Side-chain substitutions in a minibinder against an ethanolamine utilization protein

A phenylalanine near the end of the first helix marked the binding site on the target, an ethanolamine utilization protein from Bacilli. Both helices of the 70-residue starting minibinder rested against it. All structures and binding changes described here were predicted by a computational model, not measured.

Target sequence: MNVQQLQQLIQEIVTTFVQPKKRLLIVHPHTTISLKQMETLSSYCTVEEWQEGTDATNIPQMFYDAIVFLEVDQVFIIASAQGLPNSPATLFLADLLLRGEPAVLVPQQKMAEVMTAKQPNAYSSMLQKHMESLKTFGCDLQLFSQLIPSIKATRQDLSFADQQTVYITEEMIRTFQGQQLVIPATTRLTPLALDVLQEKGITIQRK

Starting binder: SSAYRRRRIARLKEAQRNFKLFAVIIKEHKKEAEASGSPEDLEANRKMEEDLEKLRKWIEREKRELEEEQ

The predicted pose of the binder on its target:
Amino acid sequence: MNVQQLQQLIQEIVTTFVQPKKRLLIVHPHTTISLKQMETLSSYCTVEEWQEGTDATNIPQMFYDAIVFLEVDQVFIIASAQGLPNSPATLFLADLLLRGEPAVLVPQQKMAEVMTAKQPNAYSSMLQKHMESLKTFGCDLQLFSQLIPSIKATRQDLSFADQQTVYITEEMIRTFQGQQLVIPATTRLTPLALDVLQEKGITIQRK
Amino acid sequence: SSAYRRRRIARLKEAQRNFKLFAVIIKEHKKEAEASGSPEDLEANRKMEEDLEKLRKWIEREKRELEEEQ
Repeated sequence: MNVQQLQQLIQEIVTTFVQPKKRLLIVHPHTTISLKQMETLSSYCTVEEWQEGTDATNIPQMFYDAIVFLEVDQVFIIASAQGLPNSPATLFLADLLLRGEPAVLVPQQKMAEVMTAKQPNAYSSMLQKHMESLKTFGCDLQLFSQLIPSIKATRQDLSFADQQTVYITEEMIRTFQGQQLVIPATTRLTPLALDVLQEKGITIQRK
Repeated sequence: SSAYRRRRIARLKEAQRNFKLFAVIIKEHKKEAEASGSPEDLEANRKMEEDLEKLRKWIEREKRELEEEQ
């Protein structure tokens, strides 16, 4: 590698750290409310939808700044807290938790009211205990209004930020526990990441 | 929230590792550029030093923000 190629590589990798927008992977039920939430999030960060059936082991760790489950309902909360996943989304969360990956859960209105209730009855207390179990498992339960401030990107110069090349780095591969890495077609890997992929025998699937 | 904080800390650690690696690489290439006297290599090395400084500033800002959020 000549010095000109090295200079360009260092520049591209440094830009990845100082990028103006965060990247989220969103799991949502495709309701009117969740679609509006997706639109709102898109104005602050890069938003990608989870494709149903994509295994958590096939997603590189730390490629997304957060994995967010929108409009989480009562069935989702109970099933996940009890370790009894019953849908593609609860299976995906279970896989994340088994890997020790953090997840953000945004409850739908009825469950948000349960979560914030100061004088719960016996039934809502039971639901609050399930929510506490999820927190101990590594879930972060937030209201949607709380999510926006925590994910806002620092904006300084937006004109060319969306053209920034996205890199998979060595650290992402070293913590990856799967046999196949699923990444967007436009994503590139650093030379160190490629070396570790080959060392660990991990295959790549581009989507 | 704690999920975002964990990801920010992991990203900060990765940036620090890259900073240390780039600092070593740039120092070695600076010696080679100075020995050769190539204007193109000296300018490329200067640009790499500028990018390393941008990364250093970002690291310090991220550290400060993570400490202030506690």

Each mutant was compared with the parent sequence, meaning the best design up to that point. The first carried L21Q, replacing a leucine that lay against target Leu192. The substitution was computed to be neutral and was not kept. Glutamine reached the same residue, suggesting that this contact did not require a wholly nonpolar side chain.

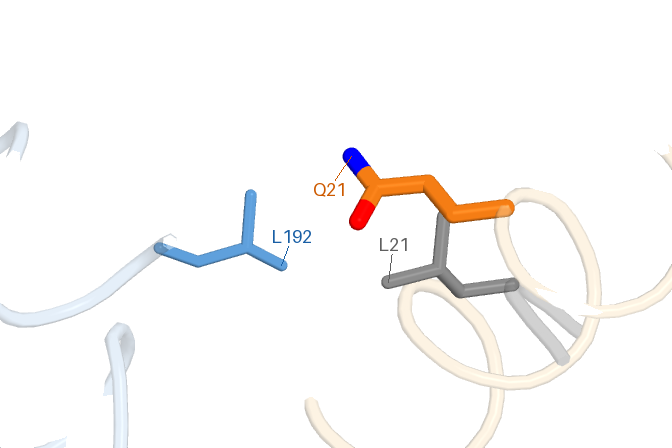
L21Q beside target Leu192, with the old side chain gray, the new one orange and the target blue. Here and below, any dashes link polar atoms that lie close in one sampled model; the text follows the consensus of the predictions, so the two can differ.

S1D and D41L replaced a serine hydrogen-bonded to target Asp140 and an aspartate resting on target Val3. The pair was computed to be unfavorable and was discarded. Leucine still met Val3, but the new aspartate found no stable partner, perhaps because Asp140 repelled its negative charge.

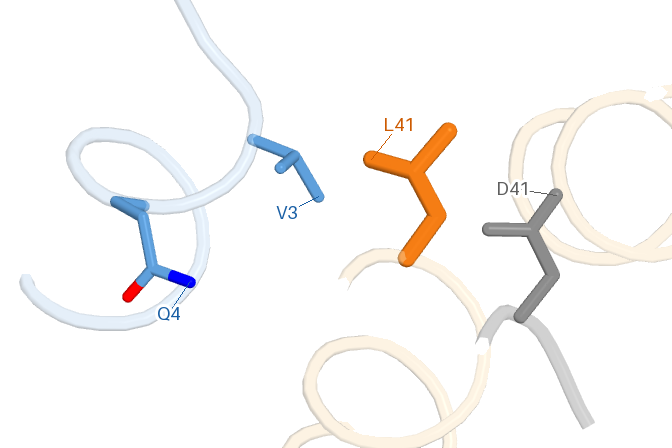
D41L with target Val3 and Gln4.

In the binder's first helix, E14T and I26Y altered a glutamate touching target Phe17 and Thr169 and an isoleucine touching target Ile10. This mutant was computed to be unfavorable and was set aside. The binder shifted, leaving threonine only grazing Phe17 and tyrosine without a lasting contact, so either loss could have contributed.

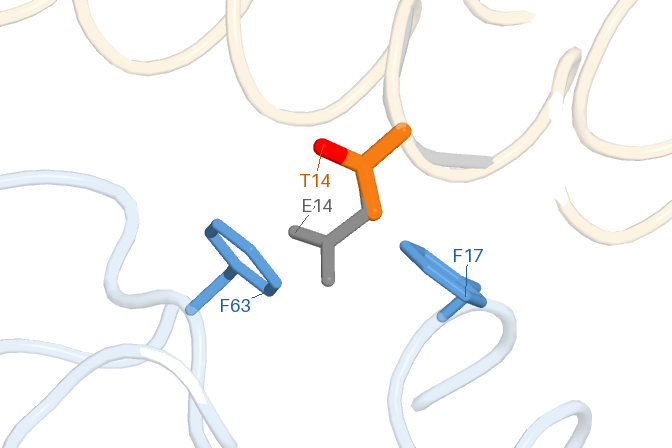
E14T near target Phe17 and Phe63, with the old binder laid onto the new pose.

Y4W and W58F exchanged aromatic residues on both helices. Binder Tyr4 had touched target Ala66, while Trp58 had covered target Phe17 and Val18 and hydrogen-bonded to the Phe17 backbone. Computed to be favorable, the mutant became the parent sequence. Trp4 spread across target Leu24, Asp65, Ala66, Val104, Leu147, Ser150 and Ile151, and Phe58 kept the earlier packing without the hydrogen bond. The larger ring at position 4 probably filled a mostly hydrophobic pocket, although this comparison did not separate the two substitutions.

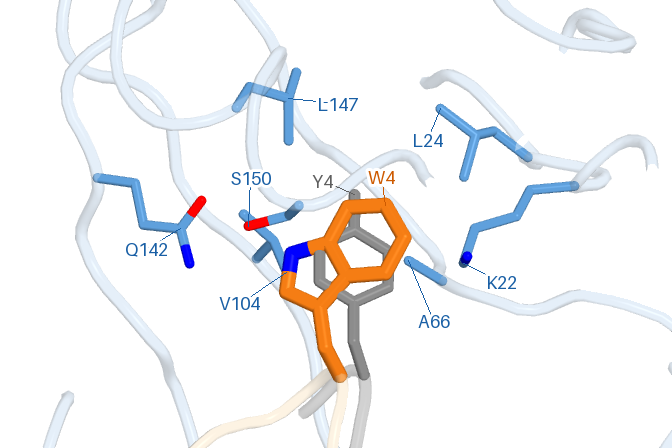
Y4W among target Leu24, Ala66, Val104, Leu147 and Ser150.

W4V replaced that tryptophan, together with E40N at a glutamate that only brushed target Gln4. The result was computed to be strongly unfavorable, and the parent sequence stood. Asn40 made a backbone hydrogen bond to Gln4, but Val4 held no steady contact and the binder moved. Valine was presumably too short to reach into the pocket.

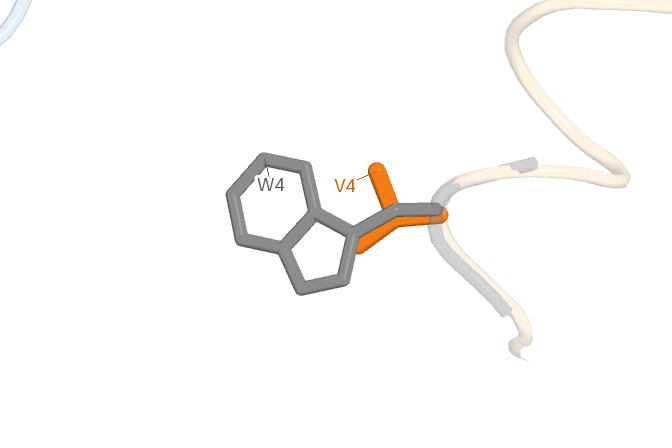
W4V with the old binder laid onto the new pose and no target residue close enough to draw.

A10I enlarged a first-helix alanine that scarcely reached target Gln61. This single substitution was computed to be favorable and was carried forward. Isoleucine packed against Gln61, while neighboring binder Arg11 gained contact with target Asp65 and a hydrogen bond to the target Thr16 backbone. The added nonpolar bulk likely closed a gap that a methyl group had left open.

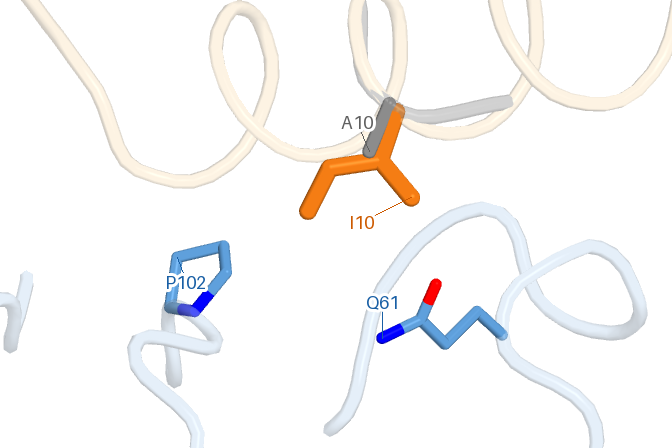
A10I near target Gln61 and Pro102, with the old binder laid onto the new pose.

R7M and D51S removed two charges. Binder Arg7 had lain along target Asp65, Ala66, Ile67 and Pro102, forming a salt bridge with Glu101 and a hydrogen bond to the Pro102 backbone; binder Asp51 had touched target Gln11 and Val14. The computed effect was neutral, so neither was adopted. Methionine retained most of the packing and serine still met Val14, suggesting that arginine's aliphatic stem supplied much of its contribution.

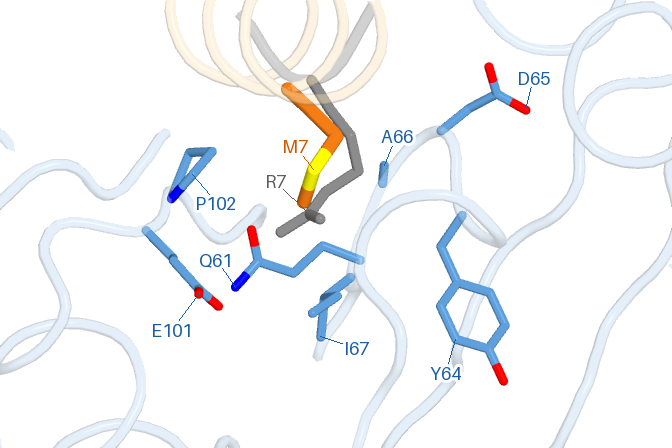
R7M with target Asp65, Ile67, Glu101 and Pro102.

H29W and F58Y changed a histidine in marginal contact with target Val3 and the phenylalanine over target Phe17 and Val18. Together they were computed to make little difference and were not retained. Trp29 reached target Val3 and Leu6, and Tyr58 kept the same partners. The added contacts brought no evident benefit.

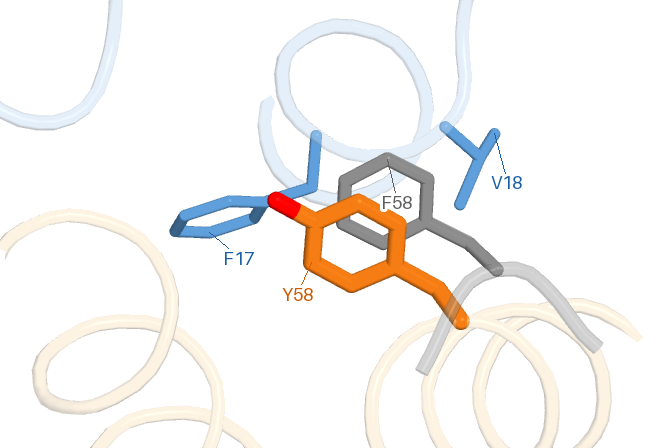
F58Y against target Phe17 and Val18.

R11V and M48V shortened two long side chains. Binder Arg11 had formed a salt bridge with target Asp65 and hydrogen bonds to the backbone of target Thr16 and Met62, while Met48 had nestled among target Leu6, Gln7 and Ile10. The mutant was computed to be strongly unfavorable and was rejected. No reliable pose emerged, so new contacts could not be assigned. Valine's short reach and low helix propensity may have mattered at either position.

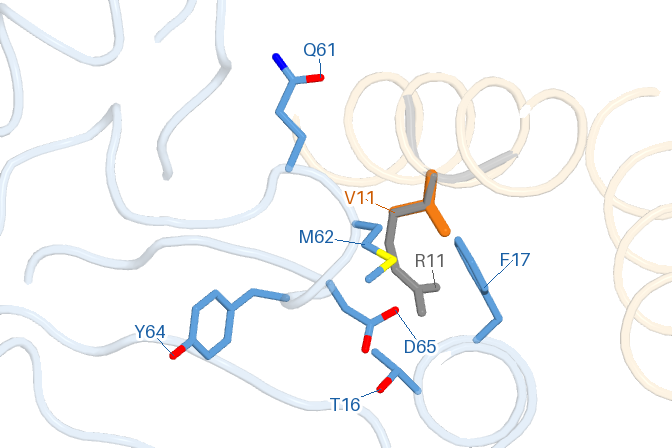
R11V laid onto the earlier design's pose, near target Thr16, Met62 and Asp65.

W4Y restored tyrosine in place of the tryptophan in the pocket, and D41N changed an aspartate then at the fringe of target Val3. The combination, computed to be strongly unfavorable, was dropped. Tyr4 touched target Ala66, Val104 and Ser150 but missed Leu24, Leu147 and Ile151, whereas Asn41 remained peripheral. Poorer filling of the pocket was a plausible cause, though the lost charge could also have counted.

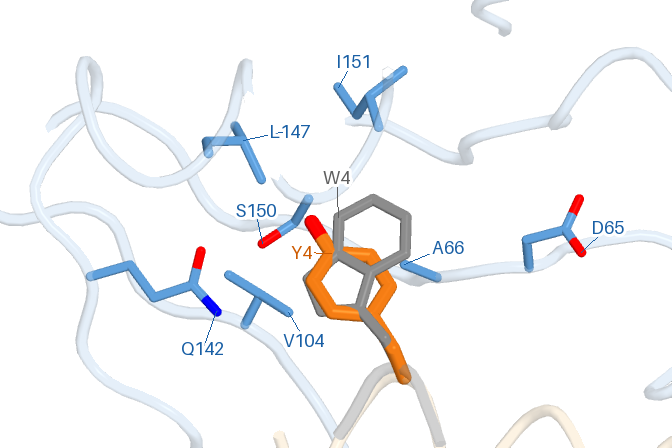
W4Y among target Ala66, Val104, Leu147, Ser150 and Ile151.

N18Y and K54L replaced an asparagine on target Phe17 and a lysine that skimmed target Val14 and Val18. This pair was computed to be favorable, and both entered the parent sequence. Tyr18 contacted target Ile13, Phe17 and Phe63, Leu54 met target Val14 and Leu158, and binder Arg11 also engaged Phe63. An aromatic ring and an aliphatic chain probably suited these nonpolar surfaces better than an amide and a charged amine, but their separate shares were unresolved.

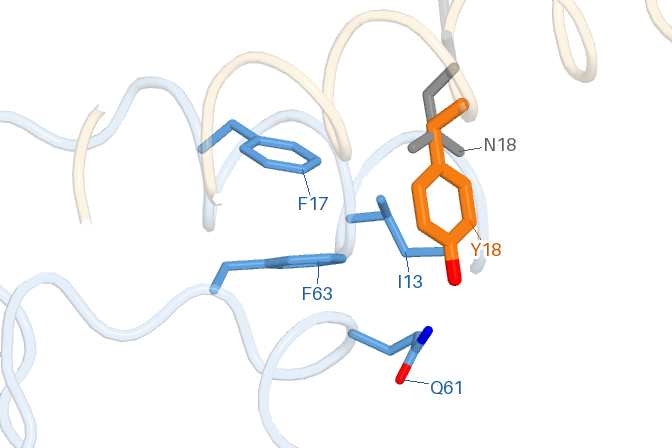
N18Y with target Ile13, Phe17, Gln61 and Phe63.

R61T removed a binder arginine that touched target Leu158 and hydrogen-bonded to the Gln156 backbone, but also sat near the positive charge of target Arg155. The change was computed to be neutral, leaving the parent sequence intact. Threonine made only glancing contact with Gln156 and Leu158, so relief of repulsion may have offset the lost interactions.

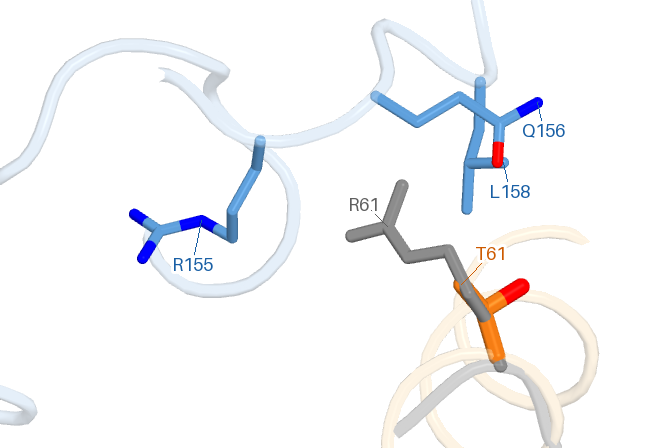
R61T near target Arg155, Gln156 and Leu158.

E14L and D41L placed leucine at two acidic positions. Binder Glu14 had contacted target Phe17, Pro60 and Phe63, and Asp41 had touched target Val3 while hydrogen-bonding to Gln4. The computed outcome was unfavorable, and neither was kept. Leu14 retained Phe17 but traded its other partners for target Met62, and Leu41 could not form the hydrogen bond. Added hydrophobicity apparently did not compensate for those losses.

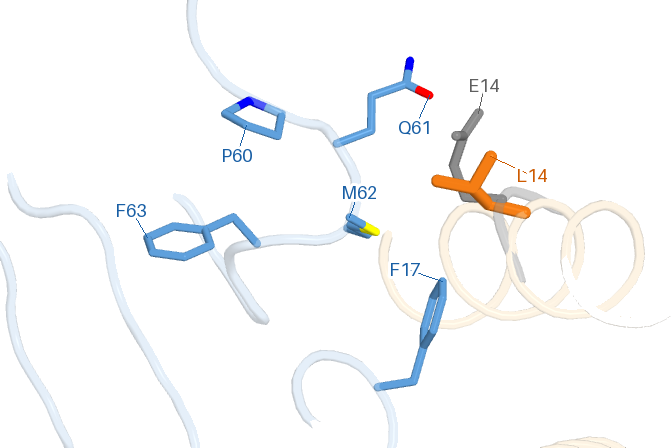
E14L with target Phe17, Pro60, Met62 and Phe63.

R7W and I10Y introduced rings one helical turn apart. Binder Arg7 had paired with target Glu101 and lain along Tyr64, Asp65, Ile67 and Pro102, while binder Ile10 now rested on target Pro60 and Pro102. These substitutions were computed to be strongly unfavorable and were abandoned. Both rings met target Gln61, the salt bridge disappeared, and binder Trp4 and Arg11 lost some packing. Because the methionine mutant had tolerated losing that bridge, crowding seemed the likelier explanation.

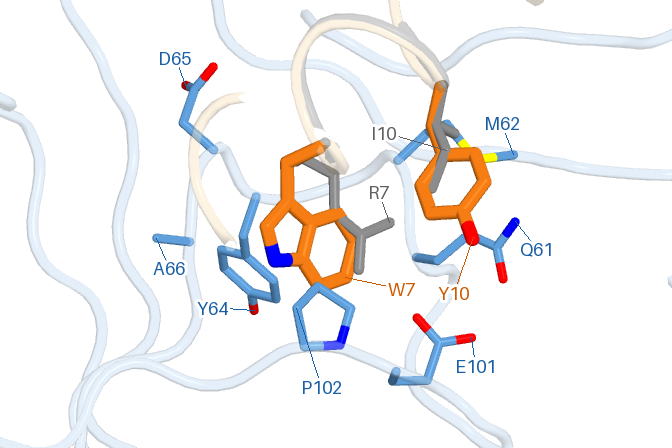
R7W and I10Y near target Gln61, Asp65, Glu101 and Pro102, with the old binder laid onto the new pose.

E14D shortened the glutamate lying against target Phe17, Pro60 and Phe63, and I25L reshaped an isoleucine on target Leu6. The mutant was computed to be unfavorable and did not replace the parent sequence. Leu25 still touched Leu6, but Asp14 reached only Phe17, and binder Arg11 let go of Phe63. With charge conserved, side-chain length at position 14 may have mattered.

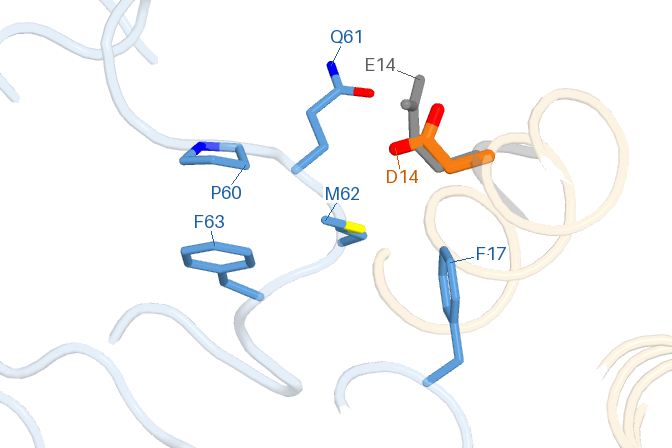
E14D with target Phe17, Pro60 and Phe63.

W4Y was also made alone, at a tryptophan then contacting target Leu24, Asp65, Ala66, Val104, Ser150 and Ile151. It was computed to be unfavorable, so tryptophan stayed. Tyrosine touched Ala66, Val104, Leu147 and Ser150 but fell short of Leu24 and Ile151. This isolated a predicted preference for tryptophan, probably reflecting its broader ring.

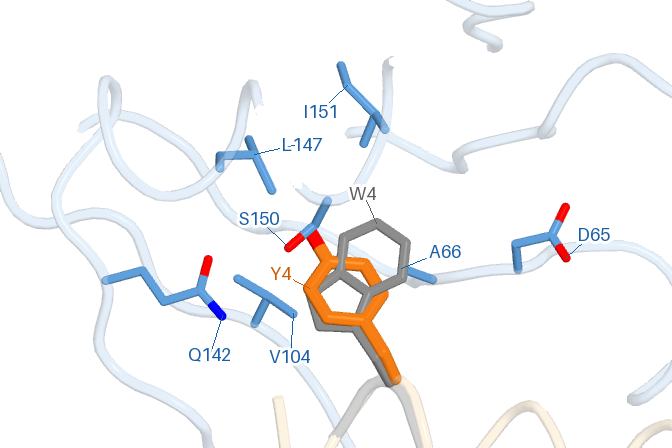
W4Y alone, among target Ala66, Val104, Leu147, Ser150 and Ile151.

The best design carried Y4W, A10I, N18Y, K54L and W58F. It was computed to be far more favorable than the starting binder, and its interface was predicted with confidence.

Final binder: SSAWRRRRIIRLKEAQRYFKLFAVIIKEHKKEAEASGSPEDLEANRKMEEDLELLRKFIEREKRELEEEQ

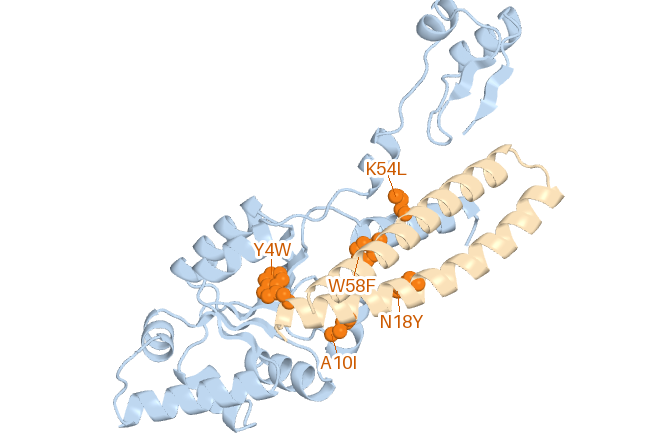
The final complex, with the target pale blue, the binder pale orange and side chains that differ from the start as orange spheres.

Overall, the predictions favored tryptophan at binder position 4, in the pocket lined by target Leu24, Val104 and Ile151, and isoleucine over alanine at position 10. Paired substitutions gave less direct support to tyrosine at 18 and leucine at 54, which joined an aromatic residue at 58 around target Val14, Phe17 and Phe63. They also argued for keeping the long side chains of binder Arg11, Glu14 and Met48, whereas positions 21 and 61 tolerated the polar, uncharged replacements tried. The changes to avoid, on these predictions, were a smaller residue at 4, bulky rings at 7 and 10 together, valines at 11 and 48 together, and probably replacement of the acids at 14 and 41.